# Editing a nanobody against a Rhizobium DUF982 protein

The target, a DUF982 domain-containing protein from Rhizobium: MGSVINVGFSLIWETPVVIHKGDFCTRAIDGPREALRYLQRDFGRRSGQLYWSAVYSCMMALRYRSAPELARKYFIIACGSARIDVD

The starting binder, a nanobody (VHH): QVQLQESGGGLEQAGDSLRLSCAASGLTLNPFLMGWFRQAPGKEREFVAYIFNPDGTQYYTNSVKGRFTISRDNAKNTVYLQMNSLKPEDTAVYYCARDKPDFDSERPELPFYWGQGTQVTVSS

Residues are numbered sequentially along each chain, not by an antibody scheme.

The site was mostly helical, with exposed aromatic and aliphatic side chains. The binder's CDR3 lay against target W52, Y56 and M59, while CDR2 reached across to target S66, L70, K73 and Y74. CDR1 touched target Q49, W52 and M60, and framework phenylalanines covered target Y64.

All structures and binding changes here were computed by a predictive model, not measured in the lab. Each step edited the best design so far, called the template, and was compared with it.

## Step 1: F103D

Binder F103, in CDR3, rested against target W52 and M59. With aspartate there, predicted binding was weaker, and the edit was dropped. The variant could not be placed reliably, but a small charged group was probably a poor substitute for a ring between nonpolar neighbours.

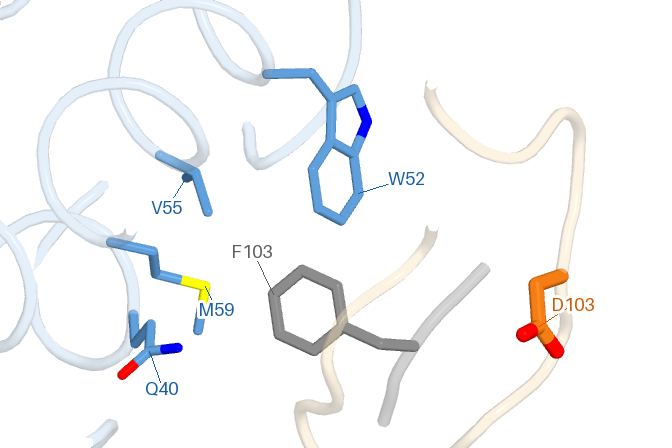
F103D overlaid on the template's pose, with the old side chain in gray, the new one in orange, and target Q40, W52, V55 and M59 in blue. Each close-up shows one of several predicted models, with close polar atoms joined by dashes; the description keeps to bonds found in a majority of the models.

## Step 2: T57I

In CDR2, binder T57 touched target L70. The isoleucine variant scored about level with the template, which was retained. The new residue still met L70. Elsewhere, binder F37 gained target M60 as binder L33 lost it, and binder F47 reached target S66. Either β-branched side chain seemed adequate here.

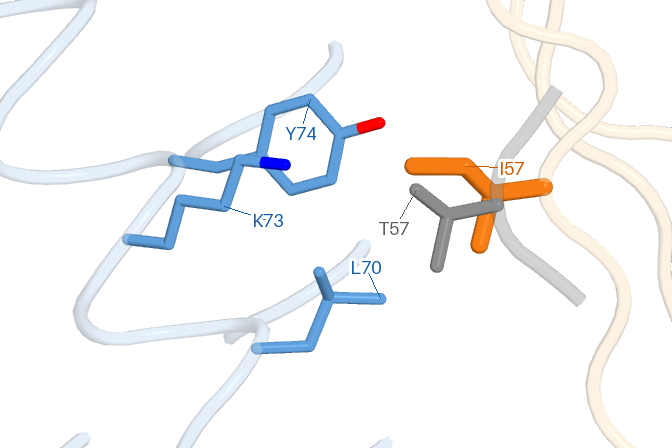
T57I beside target L70, K73 and Y74.

## Step 3: Y59R + P111I + F112G

Binder Y59 in CDR2 lay on target S66 and A67. In CDR3, the P111 backbone hydrogen-bonded to target Y56, and F112 leaned on the same tyrosine. The combination scored below the template and was discarded. Its pose was uncertain. Removing a proline and adding a glycine may have loosened CDR3, though no edit was isolated.

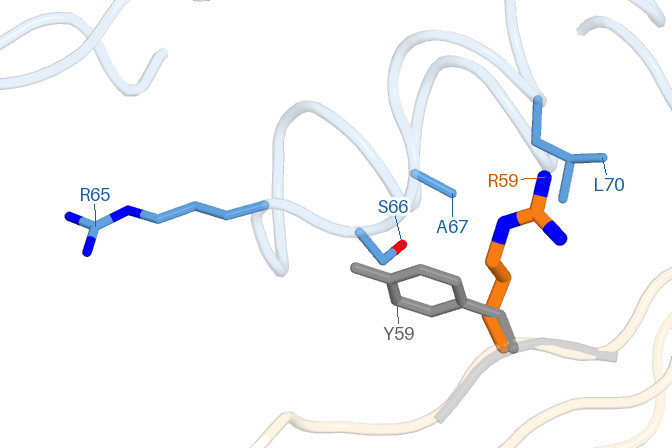
Y59R overlaid on the template's pose near target R65, S66, A67 and L70.

## Step 4: F32E + F52D

Binder F32 in CDR1 touched target Q49 and W52, while F52 in CDR2 sat among target Y56, S57, L70 and Y74. Predicted binding became much weaker, and the template stood. No dependable pose emerged. Burying carboxylates in place of these rings would likely cost them their water with little in return.

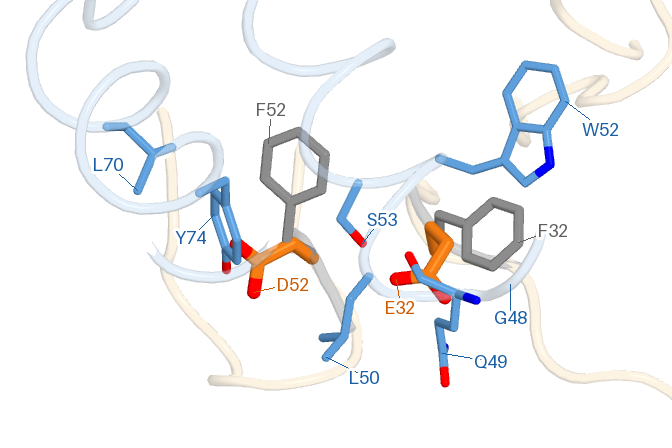
F32E and F52D overlaid on the template's pose near target Q49, W52, L70 and Y74.

## Step 5: D55Y

Binder D55 in CDR2 formed a salt bridge with target K73 and a hydrogen bond with target Y74. Tyrosine scored below aspartate and was not kept. Its contacts were unresolved, but losing the charge opposite the lysine is a plausible cause.

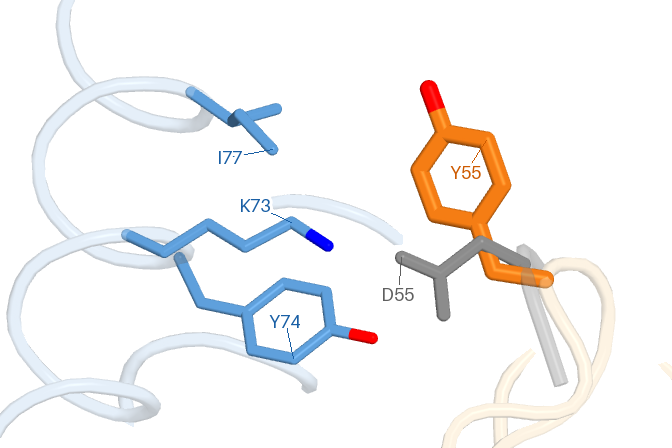
D55Y overlaid on the template's pose near target K73, Y74 and I77.

## Step 6: Y50L + P101F + L110I

Binder Y50 in CDR2 contacted target M60 and S66, hydrogen-bonding to the serine. In CDR3, P101 met target W52 and L110 met target Y56. This variant scored far below the template and was set aside, without a trustworthy pose. The lost tyrosine hydroxyl and a reshaped CDR3 could each have contributed.

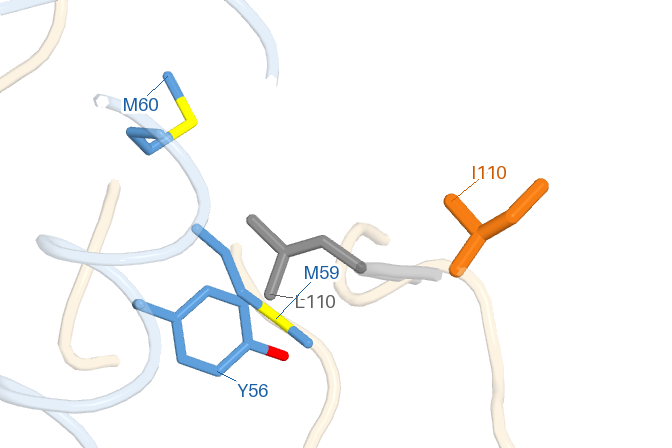
L110I overlaid on the template's pose near target Y56, M59 and M60.

## Step 7: F52G

This edit removed the binder ring lying among target Y56, S57, L70 and Y74. Predicted binding was weaker, so phenylalanine stayed. The model settled on no clear arrangement. Glycine presumably left a gap at the interface and made CDR2 more flexible.

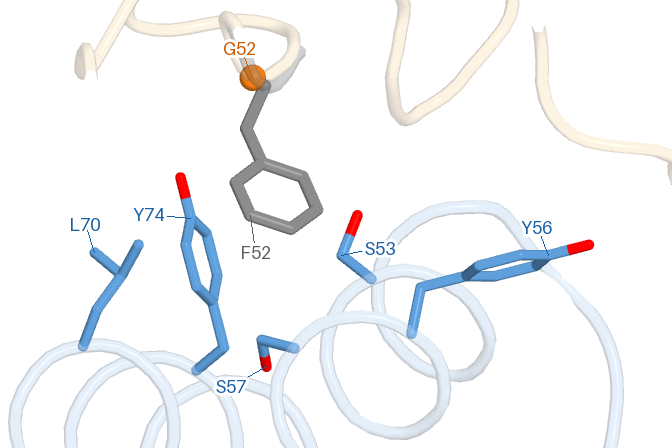
F52G overlaid on the template's pose near target Y56, S57, L70 and Y74.

## Step 8: F32P + P101I

Binder F32 and P101 both touched target W52, and F32 also met target Q49. The pair scored above the template and replaced it.

Both new residues kept those partners. The backbone of binder N30 gained a hydrogen bond to target Q49, binder L33 moved from target M60 to Y56, and binder F37 picked up M60. CDR1 and CDR3 may have fitted more closely around the helix, but neither edit can be credited alone.

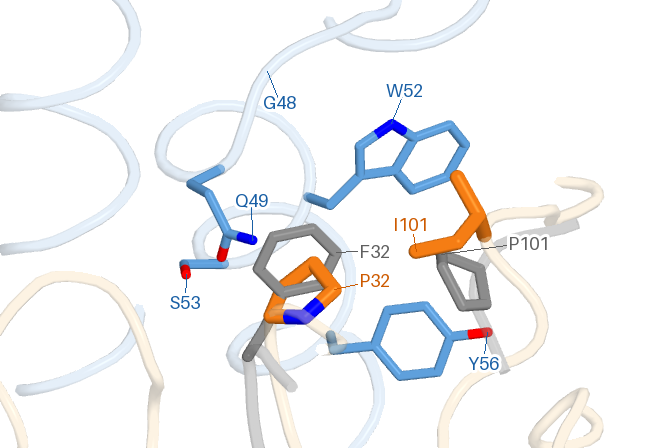
F32P and P101I beside target Q49, W52, S53 and Y56.

## Step 9: L33R + F52H + S105R

Binder L33 in CDR1 now touched target Y56, and binder F52 met target S53, S57, L70 and Y74. S105 in CDR3 lay against target L36, R37 and Q40, hydrogen-bonding to the glutamine. Much weaker predicted binding ruled the set out. The pose was unreliable, but added polarity on nonpolar surfaces, or an arginine near target R37, might explain the loss.

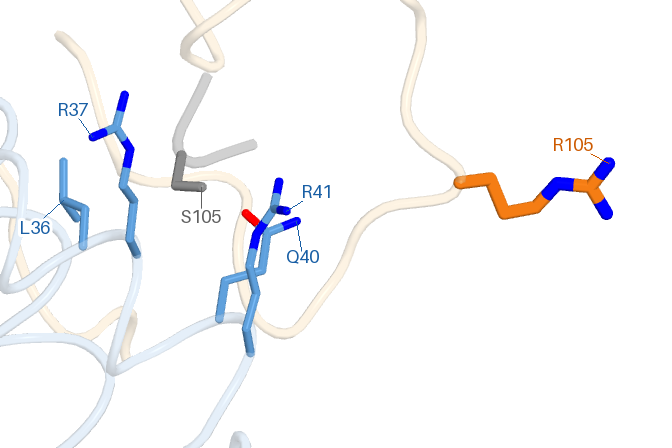
S105R overlaid on the template's pose near target L36, R37, Q40 and R41.

## Step 10: F103W + S105L

In this template, binder F103 nestled among target L36, L39, Q40, Y51, W52, V55 and M59, while binder S105 hydrogen-bonded to Q40. The bulkier pair scored below the template and was dropped.

Tryptophan gained a backbone hydrogen bond to target R46 but lost L39, Q40 and Y51. Leucine kept the backbone bond to Q40 without the side-chain one, and binder P54 left target Q49. A poorer ring fit or the missing hydroxyl could have been responsible.

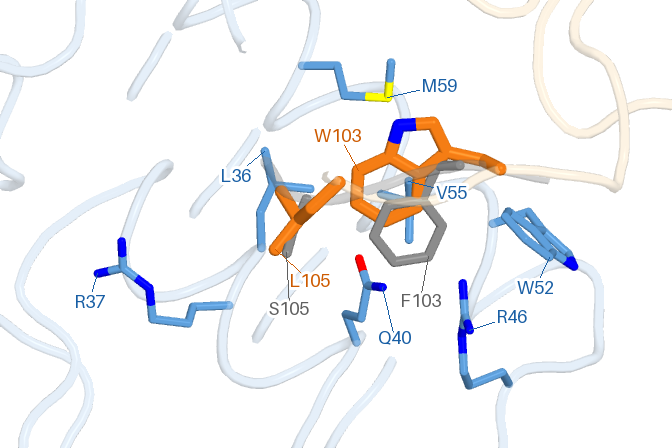
F103W and S105L among target L36, Q40, R46, W52, V55 and M59.

## Step 11: N53S + F112G

Binder N53 in CDR2 only grazed target Q49, whereas binder F112 covered target Y56 and M60. Predicted binding was weaker, leaving the template unchanged.

The serine hydrogen-bonded to Q49, and CDR3 made some new contacts. However, the glycine had no stable partner, and binder P111 lost its hold on target Y56 and M59. Disruption at this end of CDR3 probably outweighed the gains.

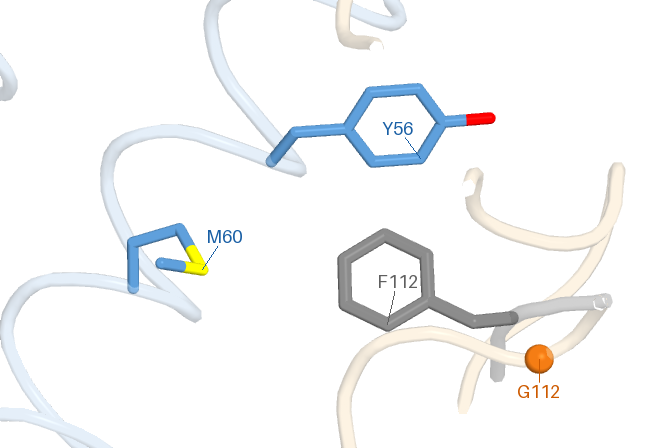
F112G beside target Y56 and M60.

## Step 12: Y59H

Binder Y59 rested on the target loop at S66 and A67. Histidine left predicted binding essentially unchanged and was not adopted. It still touched A67 and now hydrogen-bonded to S66, perhaps an even trade of packing for a polar contact.

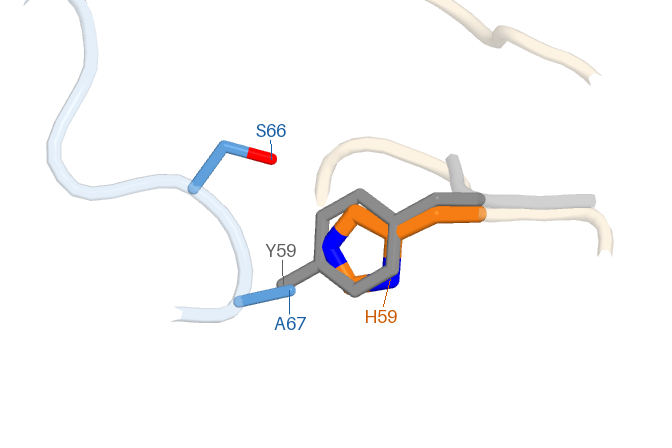
Y59H beside target S66 and A67.

## Step 13: D102E + S105N

In CDR3, the backbone of binder D102 hydrogen-bonded to target Y56, and S105 bonded to target Q40 through both backbone and side chain. The variant scored far below the template and was rejected. With no reliable pose, contacts could not explain so large a loss from such mild substitutions.

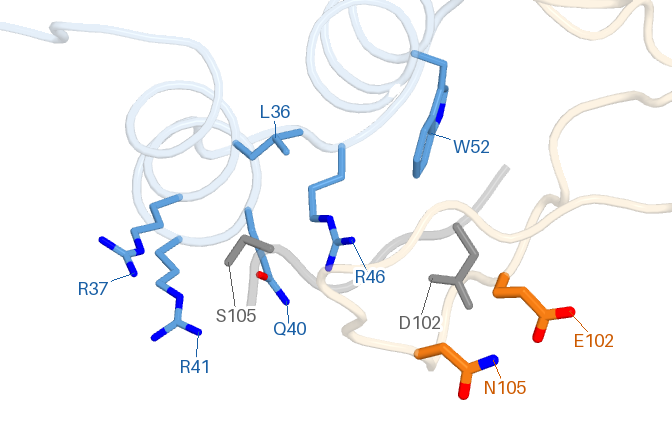
D102E and S105N overlaid on the template's pose near target L36, R37, Q40, R46 and W52.

## Step 14: P54L

Binder P54 in CDR2 touched target Q49 and L50. With leucine, predicted binding was much stronger, and this design became the template.

The leucine reached target L50, S53 and Y74. Binder F52 regained target Y56, and the binder S105 backbone bonded to target R33, although binder D55 lost its salt bridge to target K73. The longer nonpolar side chain likely filled space that proline could not, and freeing the backbone may also have helped.

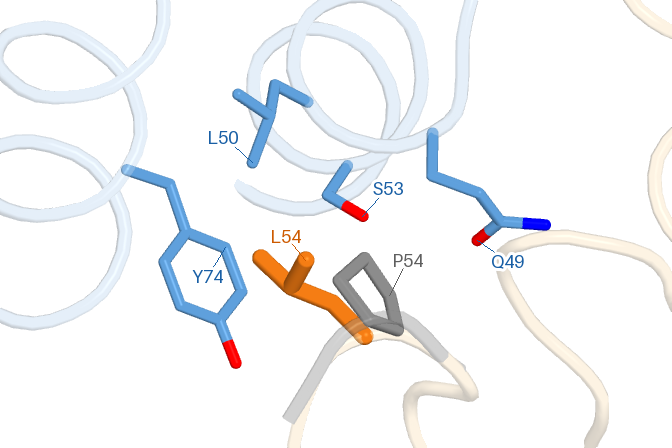
P54L beside target Q49, L50, S53 and Y74.

## Step 15: F52T + D99L

Binder F52 contacted target S53, Y56, S57, L70 and Y74, and D99 in CDR3 also touched Y56. The pair scored far below the template and was not carried forward. Its placement was doubtful. Threonine was probably too small to replace the ring, though the leucine may share the blame.

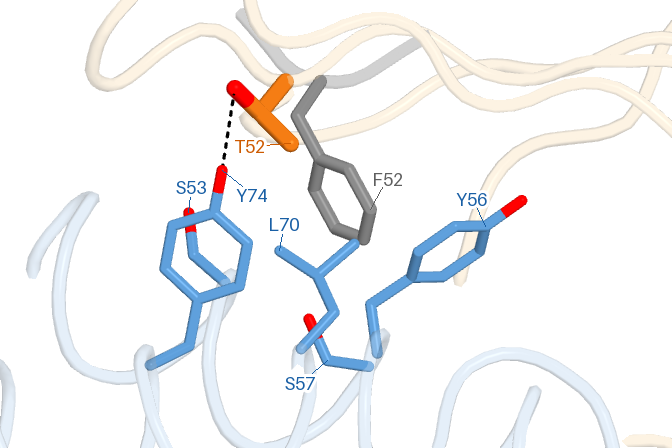
F52T among target S53, Y56, S57, L70 and Y74.

## Step 16: Y59Q + I101E + D104P

Binder Y59 lay on target S66 and A67. In CDR3, I101 met target W52 and D104 just brushed target Q40. Predicted binding was stronger, and all three edits entered the template.

The glutamine kept only A67. The glutamate still touched W52 and added a backbone hydrogen bond to target Y56, while the proline met target M59. Among other shifts, binder D55 recovered its salt bridge, and binder F103 and S105 shed some contacts. Proline may have steadied a favorable CDR3 shape, but the contributions were not separated.

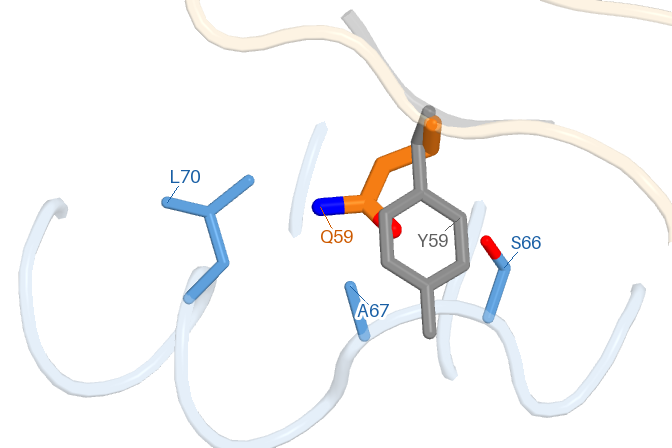
Y59Q beside target S66, A67 and L70.

## Step 17: F52Y

This edit added a hydroxyl to the binder ring surrounded by target S53, Y56, S57, L70 and Y74. It scored far below the template, so phenylalanine remained.

Tyrosine lost target S53 and Y56. Farther away, binder E44 lost a salt bridge with target R63, and binder F103 lost target L36 and Q40. The pocket apparently could not take the hydroxyl without shifting the binder.

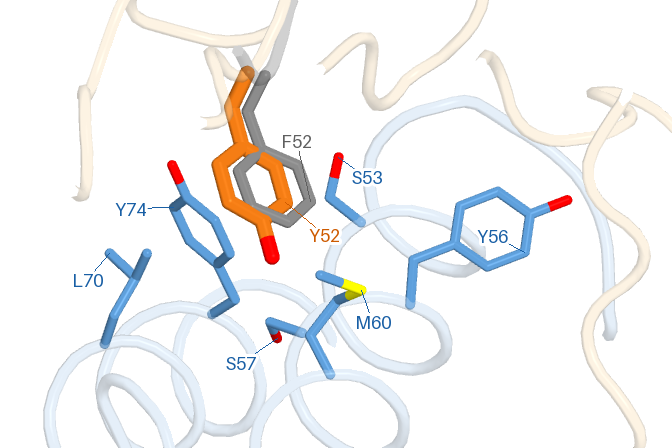
F52Y among target S53, Y56, S57, M60, L70 and Y74.

## Step 18: F52Y + F103I

Binder F52 occupied the same pocket, while binder F103 contacted target L36, Q40, R46, Y51, W52, V55 and M59. Predicted binding was much weaker, and neither edit was kept.

The tyrosine hydrogen-bonded to the backbone of target S57 but again missed Y56. The isoleucine touched only target W52 and Y56, suggesting an underfilled pocket. Since F52Y alone had already caused a large loss, the cost of F103I remained unclear.

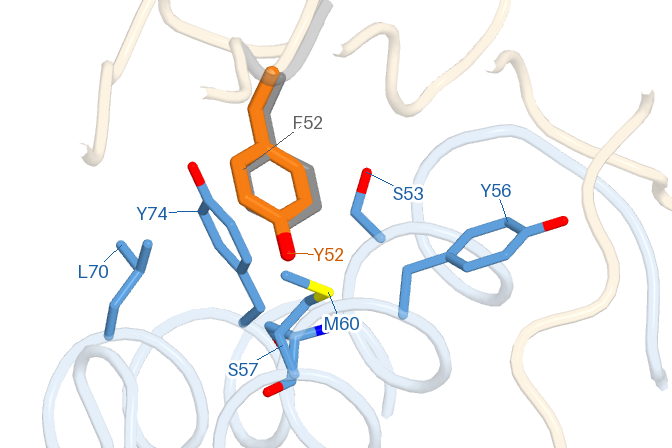
F52Y in the double variant, among target S53, Y56, S57, M60, L70 and Y74.

## The final design and what the target favors

The best design carried F32P + P54L + Y59Q + P101E + D104P, accumulated in steps 8, 14 and 16. It scored far above the start, and its interface was predicted with confidence.

Final sequence: QVQLQESGGGLEQAGDSLRLSCAASGLTLNPPLMGWFRQAPGKEREFVAYIFNLDGTQQYTNSVKGRFTISRDNAKNTVYLQMNSLKPEDTAVYYCARDKEDFPSERPELPFYWGQGTQVTVSS

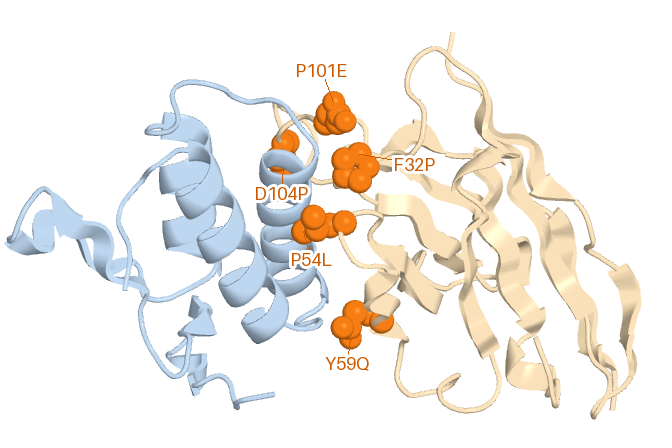
The final complex, with the target in pale blue, the binder in pale orange, and side chains that differ from the start as orange spheres.

The predictions favored phenylalanine at binder position 52, between target Y56, L70 and Y74, and at binder position 103, beside target W52, V55 and M59. Every variant that replaced either scored lower. Leucine at binder position 54, against target L50 and Y74, gave the only gain traceable to a single edit.

Around these anchors, the predictions favored a CDR3 that wrapped target Y56 in backbone hydrogen bonds, with binder P111 and F112 packed alongside. They also favored aspartate at binder position 55, facing target K73. Binder P32, E101 and P104 belonged to improving combinations, so their individual value is less certain. Binder positions 57 and 59 were more permissive, accepting isoleucine and histidine respectively with little change.

For stronger predicted binding, avoid shrinking or charging the phenylalanine anchors, or even adding a hydroxyl at binder position 52. Glycine at binder position 112 and larger residues in place of binder S105 also looked unfavorable, although both were tested only alongside other edits.